# Side-chain recognition between an antibody Fv and a CBM2 protein

The target was a CBM2 domain-containing protein from Actinomycetes.

Target sequence: MSLNSWNGGFVATVTVTAGSSGTNGWTVSMTLPSGATITNTWNAQASGTSGAVRFTNVSYNGRIAAGQSTQFGFQGTGSATGMTPSCTAS

Starting Fv, with heavy (HC) and light (LC) chains each numbered sequentially: VH: QVQLVQSGAEVKKPGASVKVSCKASGYTSGFYFIHWVRQAPGQRLEWMGWILPVAGITRYSQKFQDRVTITRDTSTTTAYMELSSLRSEDTAVYYCALEDLVDKGQGFGIWGQGTMVTVSS VL: DIVMTQSPDSLAVSLGERATINCKSSQSLFDSYYQKDALAWYQQKPGQPPNLLIYWASTRASGVPDRFSGSGSGTDFTLTISSLQAEDVAVYYCHQGLNNSYTFGGGTKVEIK

Modelled complex:
Amino acid sequence: MSLNSWNGGFVATVTVTAGSSGTNGWTVSMTLPSGATITNTWNAQASGTSGAVRFTNVSYNGRIAAGQSTQFGFQGTGSATGMTPSCTAS
Amino acid sequence: QVQLVQSGAEVKKPGASVKVSCKASGYTSGFYFIHWVRQAPGQRLEWMGWILPVAGITRYSQKFQDRVTITRDTSTTTAYMELSSLRSEDTAVYYCALEDLVDKGQGFGIWGQGTMVTVSS
Amino acid sequence: DIVMTQSPDSLAVSLGERATINCKSSQSLFDSYYQKDALAWYQQKPGQPPNLLIYWASTRASGVPDRFSGSGSGTDFTLTISSLQAEDVAVYYCHQGLNNSYTFGGGTKVEIK
């Protein structure tokens, strides 16, 4: 995950890489630190705006060939320090 | 691979505005900042601001925030920098530069050729 | 704003000798998320855009000769050209990117003695 932060805001960019079998859909889970709120998400669907959030693929980026990657991103308010994404392929 | 091509030189009078374009060509993920940096003759580089084209998010330097507007057109992969209320000290070369967000920390690895803006009465 | 101060303003070095350029920031450039210093070095020749040499204080950009190296941390950084060549005559800028707000140093002109 790439993180670009400033006072009161942030932009996160997440790379999802398929393993040797590829993937046909993906989910990335993360927990936002207290006070951080998502205000916009692109190339993914977010389950919520704070706390525990799941990001799932959209219609055009769920299929990833073996060893290839896709990216999604989101912006928010507050501090994103301490975010640790975990990824599960479906 | 990715190239940044800027619009041509401009001559402006004090009080006018200038709008410089920066077209990204080649294959991109859309996950990059486009920065605007200027350099007056014999002076240091000055960062003016950035835009994230995929989302339209911008940030501006304090020095320029009241006079600069950075926009984009996603259909043409072009970013624009508009500087208003021009003064003679705004005479400079204006660069656009790309910062890759996927591999954060590469700095500004791709630069446009620069656009000379001359402000004279 | 983080002030970036370079020294010297100009430097004359014989071909094949070492050139050393210093950069000092008014506050620490340490990025707590990346655990690295948000410091880059650029080379600029007349009439050309800057060219990235070093990022994260010490990582050489792709295609940059290994005679260029970056070192330092916190507030004090150094660019070293281990064996100056004719094509290295340029102005060199340090650059900070902490908190996605950016500042350049005043530049150091490197010439052949």

All structures and outcomes described here were computed, and none was tested by experiment.

## Candidate 1

Changing HC leucine 52 to tryptophan and HC arginine 59 to glycine made predicted binding weaker than in the starting design, which served as the reference. In CDR-H2, HC Leu52 had rested against target Val11 and Trp42, and HC Arg59 against target Trp6. The candidate could not be placed reliably, so added bulk at one site and a missing side chain at the other were only possible causes.

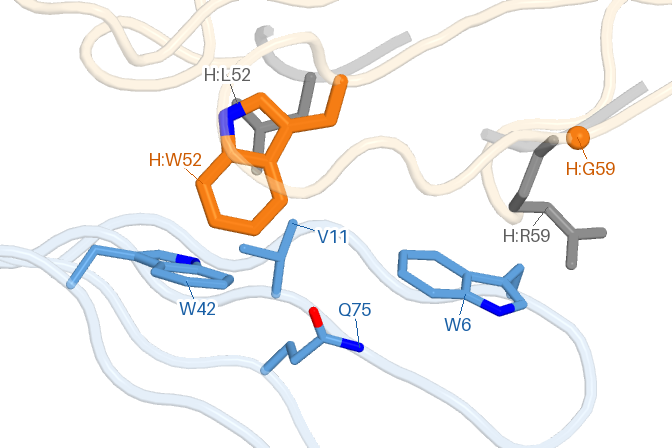
HC leucine 52 to tryptophan and arginine 59 to glycine, with old side chains gray, new ones orange, and target Trp6, Val11 and Trp42 blue. The close-ups each come from a single predicted structure, whose polar contacts are dashed; the text goes by what most predictions agree on, which may be fewer bonds.

## Candidate 2

HC lysine 104 to leucine and LC tyrosine 33 to lysine produced a predicted loss. In CDR-H3, HC Leu104 touched target Ser2 but could not replace the lysine's hydrogen bond to target Asn4. In CDR-L1, LC Lys33 stayed against target Leu3 but gave up the tyrosine's packing and hydrogen bond with target Met1. A flexible, charged chain may have covered this nonpolar patch less well than a ring.

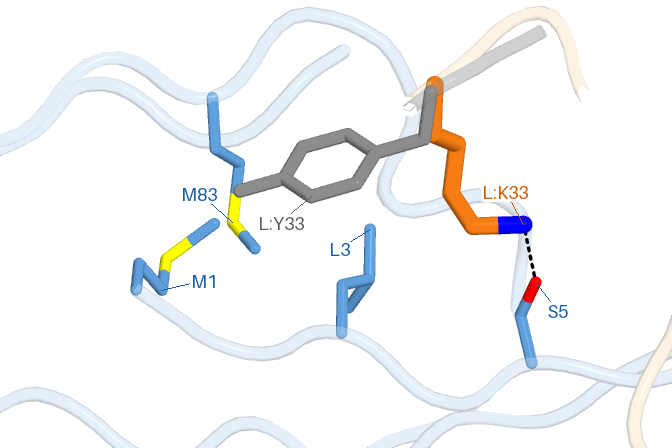
LC tyrosine 33 to lysine, beside target Met1, Leu3 and Met83.

## Candidate 3

With HC phenylalanine 33 to leucine and LC asparagine 100 to aspartate, computed binding was about unchanged. The smaller HC Leu33, in CDR-H1, only grazed target Asn4. In CDR-L3, LC Asp100 lost the amide's hydrogen bond to that residue, but met target Trp6 and bonded backbone to backbone with target Ser5. These exchanges may have balanced out, and the reference was kept.

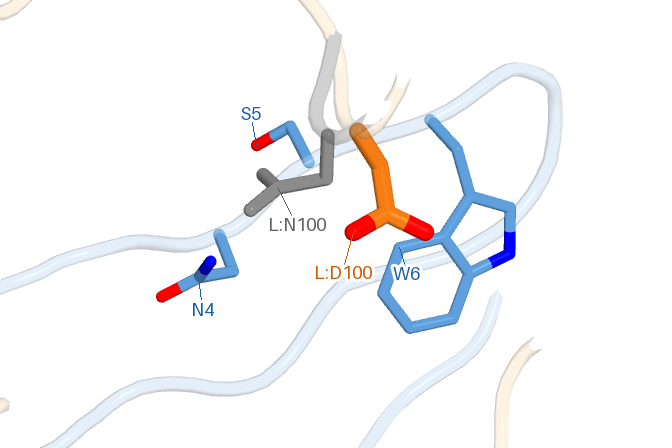
LC asparagine 100 to aspartate, with target Asn4, Ser5 and Trp6.

## Candidate 4

The predicted effect of HC serine 29 to asparagine and LC tyrosine 34 to arginine was neutral. HC Ser29 had only brushed target Gln71, and its replacement found no lasting partner. LC Arg34 lacked the tyrosine's hydrogen bonds to target Ser2 and the Leu3 backbone, suggesting that these contributed little net stability here. Neither edit was retained.

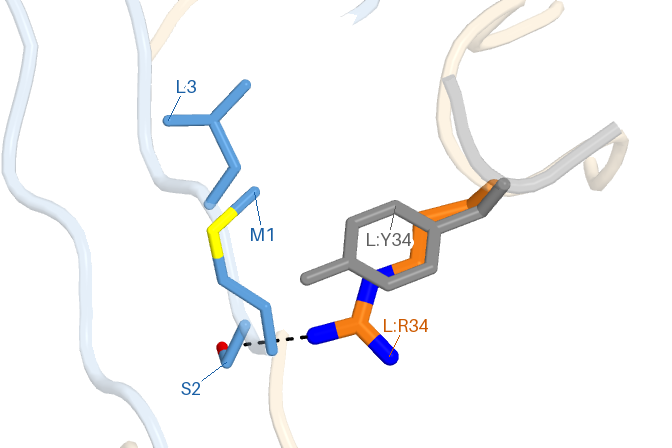
LC tyrosine 34 to arginine, near target Met1, Ser2 and Leu3.

## Candidate 5

HC valine 102 to isoleucine and LC tyrosine 33 to phenylalanine gave a predicted gain, and this candidate became the reference. HC Ile102 kept the contact with target Gln71 using a slightly larger side chain. LC Phe33, having no hydroxyl, lost the hydrogen bond to the target Met1 backbone but still lay against target Met1 and Leu3. The ring therefore seemed more useful than the hydroxyl, although either edit could have supplied the gain.

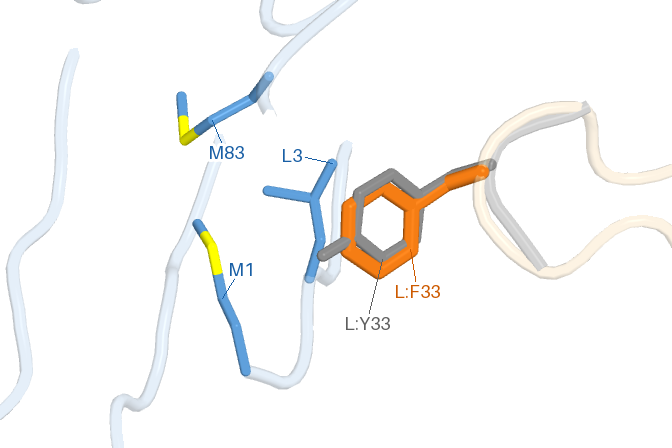
LC tyrosine 33 to phenylalanine, with target Met1, Leu3 and Met83.

## Candidate 6

The HC received phenylalanine 33 to methionine, isoleucine 57 to threonine, leucine 101 to phenylalanine and isoleucine 102 to leucine. Computed binding went down sharply. HC Met33 scarcely reached target Asn4, and HC Thr57 left target Trp42 while hydrogen bonding to target Gln75. HC Leu102 still met target Gln71. HC Phe101 kept its backbone bond to target Ser2 and spread across target Asn4, Val11, Ala12 and Thr13. That broader contact evidently did not rescue the combination.

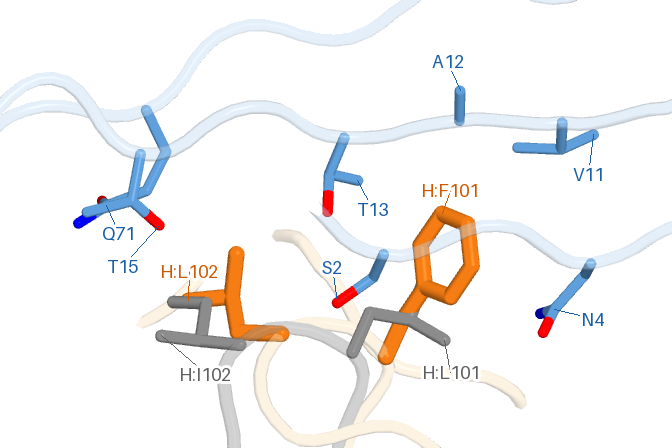
HC leucine 101 to phenylalanine and isoleucine 102 to leucine, among target Ser2, Asn4, Val11, Thr13 and Gln71.

## Candidate 7

The edits, all in the HC, were valine 54 to isoleucine, lysine 104 to asparagine, glycine 105 to leucine and glutamine 106 to arginine. Predicted binding was stronger, and all four passed into the new reference.

HC Ile54 remained on target Trp42. HC Asn104 stayed against target Ser2 without the lysine's bond to target Asn4, and HC Leu105 made no persistent contact. HC Arg106 donated a hydrogen bond to the target Leu3 backbone, where glutamine had found no steady partner. Meanwhile, LC Phe33 extended its packing to target Met83 and Pro85. Arginine's reach and the wider nonpolar contact may both have helped, but no edit was isolated.

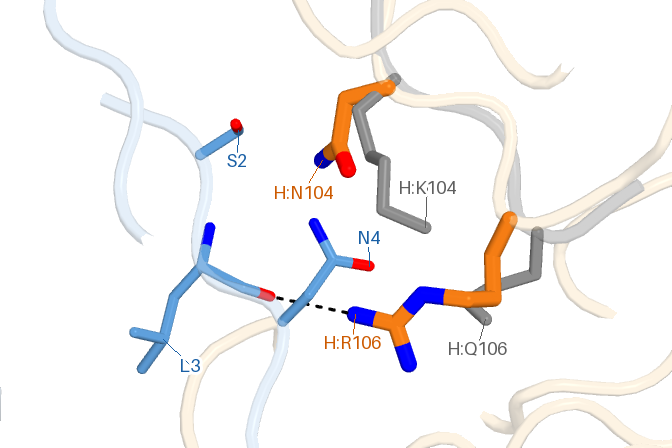
HC lysine 104 to asparagine and glutamine 106 to arginine, beside target Ser2, Leu3 and Asn4.

## Candidate 8

HC phenylalanine 31 to tryptophan, HC leucine 52 to phenylalanine, HC leucine 101 to isoleucine and LC asparagine 100 to phenylalanine caused a large predicted loss. In the reference, HC Phe31 of CDR-H1 sat among target Thr13, Trp42, Gln71 and Phe72. HC Leu52 also touched target Trp42, while HC Leu101 and LC Asn100 made backbone hydrogen bonds. No dependable complex emerged, perhaps because enlarging three side chains and rebranching another spoiled the fit.

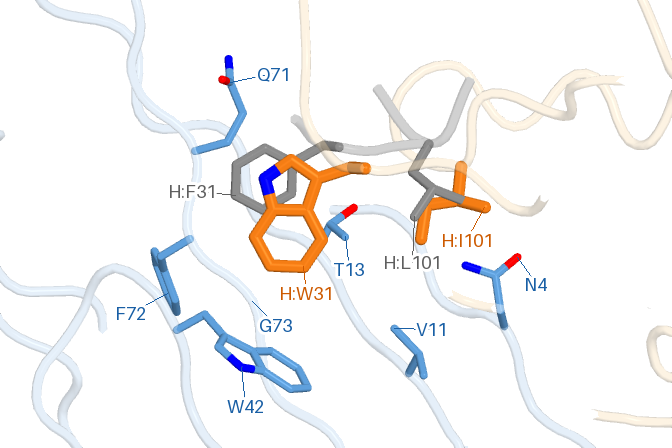
HC phenylalanine 31 to tryptophan and leucine 101 to isoleucine, with target Asn4, Thr13, Trp42, Gln71 and Phe72.

## Candidate 9

After HC leucine 101 to tyrosine and HC arginine 106 to tyrosine, predicted binding was much weaker. The original residues had tied CDR-H3 to target Ser2 and Leu3 through hydrogen bonds. Bulky rings may have disturbed that arrangement, but the modelled placement was too uncertain to show how.

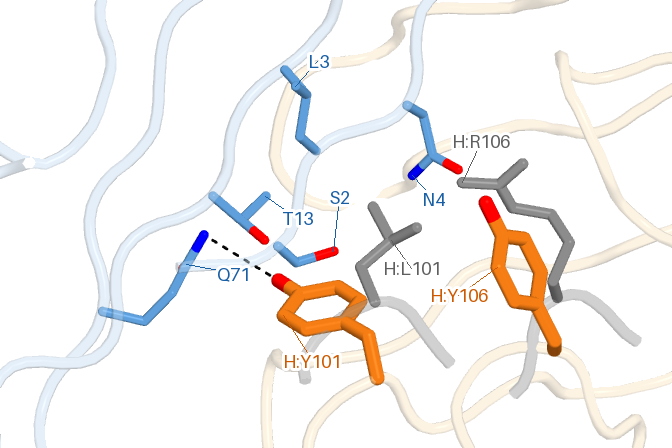
HC leucine 101 to tyrosine and arginine 106 to tyrosine, near target Ser2, Leu3 and Asn4.

## Candidate 10

This candidate combined HC phenylalanine 31 to methionine, HC asparagine 104 to histidine, HC arginine 106 to alanine and LC asparagine 99 to aspartate. The predicted effect was strongly negative. HC Met31 retained target Thr13 and Trp42 but lost target Gln71 and Phe72, and HC Ala106 lacked the bond to the target Leu3 backbone. These losses plausibly outweighed a new hydrogen bond from HC His104 to target Asn4. LC position 99 stayed at the fringe of the interface.

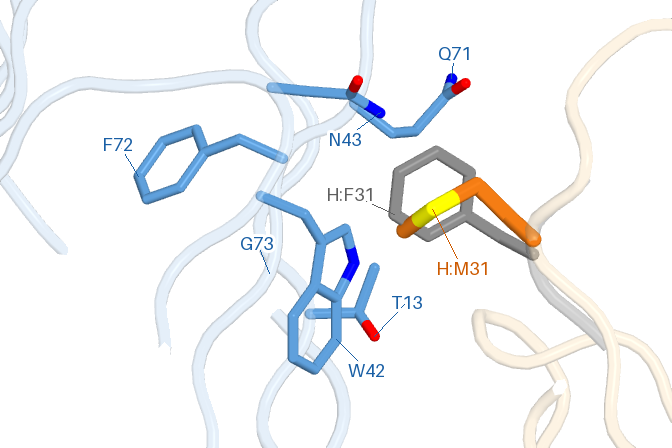
HC phenylalanine 31 to methionine, among target Thr13, Trp42, Gln71 and Phe72.

## Candidate 11

HC phenylalanine 31 to histidine and LC asparagine 100 to glycine left computed binding roughly level, so the reference stood. The flat ring of HC His31 preserved contact with target Thr13, Gln71 and Phe72, and a hydrogen bond to target Asn43 may have compensated for leaving target Trp42. LC Gly100 lost contact with target Trp6 but kept the backbone bond to target Ser5, which required no side chain.

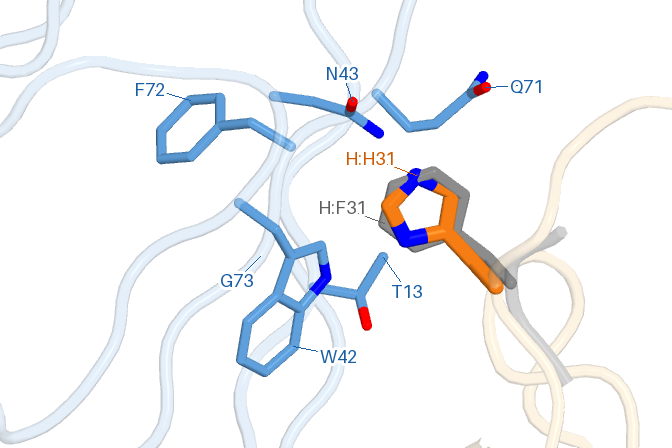
HC phenylalanine 31 to histidine, with target Thr13, Trp42, Asn43, Gln71 and Phe72.

## Candidate 12

HC leucine 52 to tryptophan, HC isoleucine 54 to valine, HC alanine 55 to proline and LC asparagine 100 to methionine sent computed binding far down. HC Trp52 and Pro55 both touched target Trp42, but HC Val54 hardly did, and HC Phe31 lost it. LC Met100 lay against target Asn4 and Trp6 without the backbone bond to target Ser5. Disturbed packing around target Trp42 may have cost more than new CDR-H3 hydrogen bonds returned.

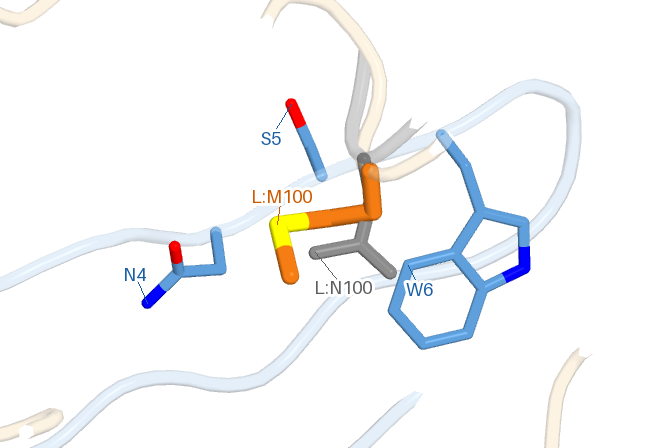
LC asparagine 100 to methionine, beside target Asn4, Ser5 and Trp6.

## Candidate 13

Together, HC phenylalanine 31 to tyrosine, HC phenylalanine 33 to asparagine, HC leucine 52 to arginine and LC asparagine 99 to aspartate brought a steep predicted loss. Each HC edit added polarity to a side chain that had packed against the target, at Trp42 or Asn4 among other sites. Burying polar groups without partners is costly, but with no credible binding geometry this explanation remained tentative.

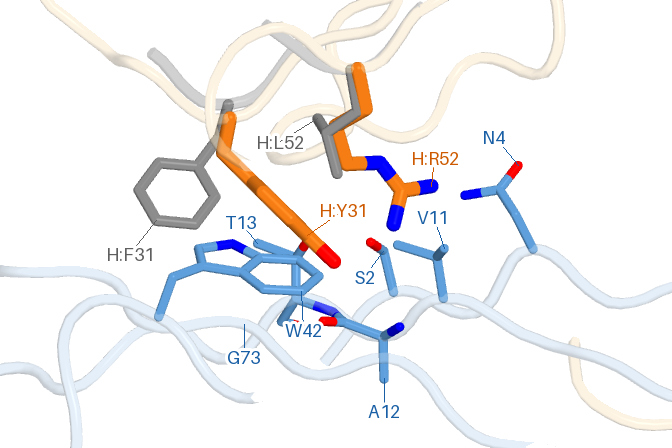
HC phenylalanine 31 to tyrosine and leucine 52 to arginine, overlaid on the reference pose with target Val11, Thr13 and Trp42.

## Candidate 14

With HC isoleucine 54 to threonine, LC phenylalanine 33 to lysine, LC asparagine 100 to tyrosine and LC tyrosine 102 to tryptophan, predicted binding was far weaker. HC Ile54 had touched target Trp42, and LC Phe33 had covered target Met1, Leu3, Met83 and Pro85. Polar replacements probably suited these surfaces poorly, and the larger CDR-L3 residues may have added crowding. The new contacts could not be established.

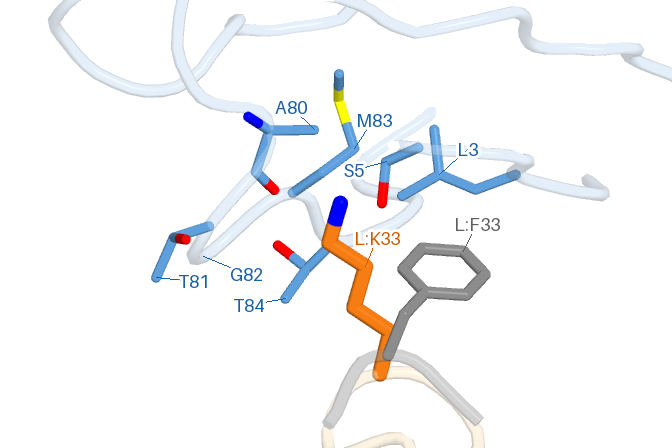
LC phenylalanine 33 to lysine, superimposed on the reference pose near target Leu3, Ser5 and Met83.

## Candidate 15

The predicted effect of HC leucine 101 to arginine and LC tyrosine 34 to glutamate was markedly negative. HC Arg101 hydrogen bonded to target Ser2, as the leucine's backbone had, and touched target Asn4. LC Glu34 lost the tyrosine's bond to the target Leu3 backbone, and HC Arg106 lost its own. Since candidate 4 had tolerated removal of that tyrosine, the new charges or the loss of leucine seemed likelier causes.

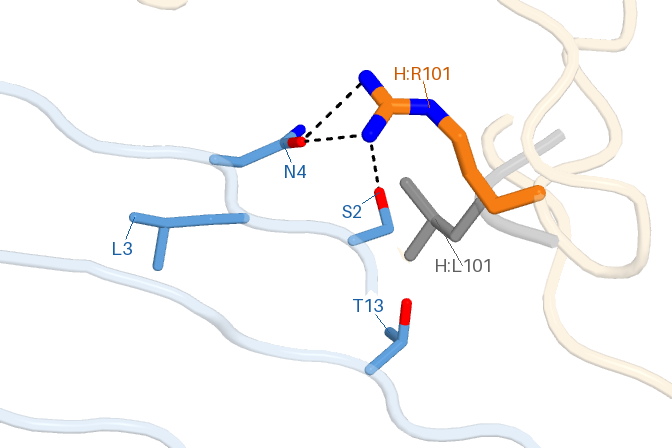
HC leucine 101 to arginine, with target Ser2, Leu3, Asn4 and Thr13.

## Candidate 16

HC isoleucine 57 to valine, HC leucine 101 to valine, LC asparagine 99 to aspartate and LC tyrosine 102 to valine led to a large predicted loss. HC Val57 kept target Gln75 but no longer reached target Trp42. HC Val101 preserved the bond to target Ser2 and added contact with target Thr13. Both LC positions had been marginal, yet nearby LC Asn100 lost its backbone bond to target Ser5, suggesting an indirect effect on loop shape.

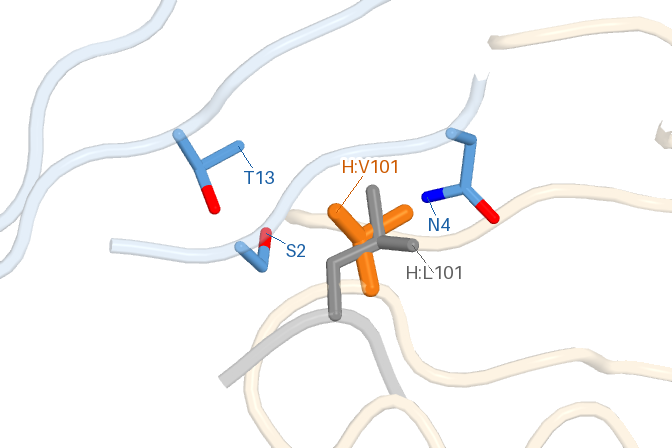
HC leucine 101 to valine, near target Ser2, Asn4 and Thr13.

## Candidate 17

Following HC phenylalanine 31 to tyrosine, HC isoleucine 54 to valine, HC leucine 101 to proline and LC phenylalanine 33 to methionine, computed binding went down steeply. Proline restricts the backbone and lacks an amide hydrogen, so it may have disrupted the bond from HC position 101 to target Ser2. The other edits altered residues that had packed around target Trp42 and Leu3. No trustworthy structure was available to separate these possibilities.

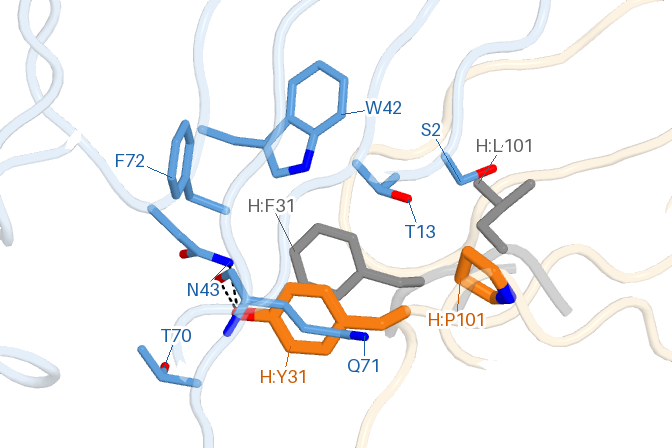
HC phenylalanine 31 to tyrosine and leucine 101 to proline, placed on the reference pose with target Ser2, Thr13, Trp42 and Gln71.

## What the predictions favored

Candidate 7 was the best design overall, with much stronger predicted binding than the start and an interface modelled with moderate confidence. It carried HC Ile54, Asn104, Leu105 and Arg106, plus HC Ile102 and LC Phe33 from candidate 5.

Final sequences: VH: QVQLVQSGAEVKKPGASVKVSCKASGYTSGFYFIHWVRQAPGQRLEWMGWILPIAGITRYSQKFQDRVTITRDTSTTTAYMELSSLRSEDTAVYYCALEDLIDNLRGFGIWGQGTMVTVSS VL: DIVMTQSPDSLAVSLGERATINCKSSQSLFDSFYQKDALAWYQQKPGQPPNLLIYWASTRASGVPDRFSGSGSGTDFTLTISSLQAEDVAVYYCHQGLNNSYTFGGGTKVEIK

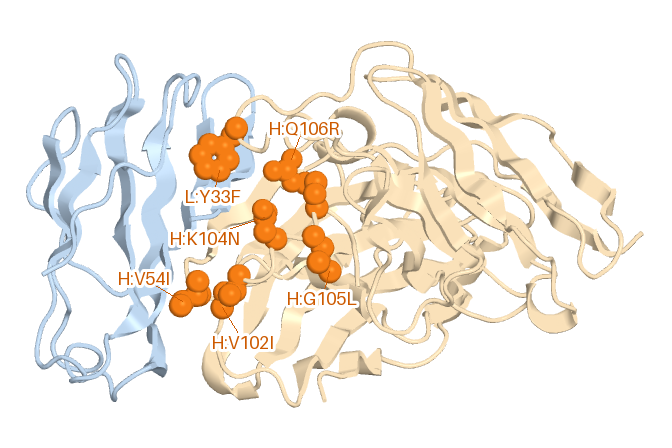
The final complex, with the target pale blue, the binder pale orange and side chains that differ from the start as orange spheres.

Because edits always came in groups, the preferences at single positions were inferences. The predictions favored nonpolar side chains around target Trp42, supplied by HC Leu52, Ile54, Ala55 and Ile57. Beside them, HC position 31 suited a compact ring, either phenylalanine or histidine, and HC Ile102 met target Gln71. A second nonpolar patch, formed by target Met1, Leu3, Met83 and Pro85, suited LC Phe33. HC Trp50 and Arg59 covered target Trp6, and HC Phe33 lay against target Asn4.

The favored polar contacts relied on backbone atoms: HC Leu101 bonded to target Ser2, HC Arg106 and LC Tyr34 to target Leu3, and LC Asn100 to target Ser5. LC position 100 tolerated aspartate or glycine, whereas bulkier residues appeared only in large predicted losses.

The predictions argued most consistently against replacing HC Leu101, even conservatively. They also disfavored combinations that enlarged HC Phe31 or Leu52, shortened HC Ile54 or Ile57, removed HC Arg106, or placed lysine at LC position 33 or aspartate at LC position 99. On the whole, they favored preserving close nonpolar fit and backbone hydrogen bonds over adding bulk or new contacts.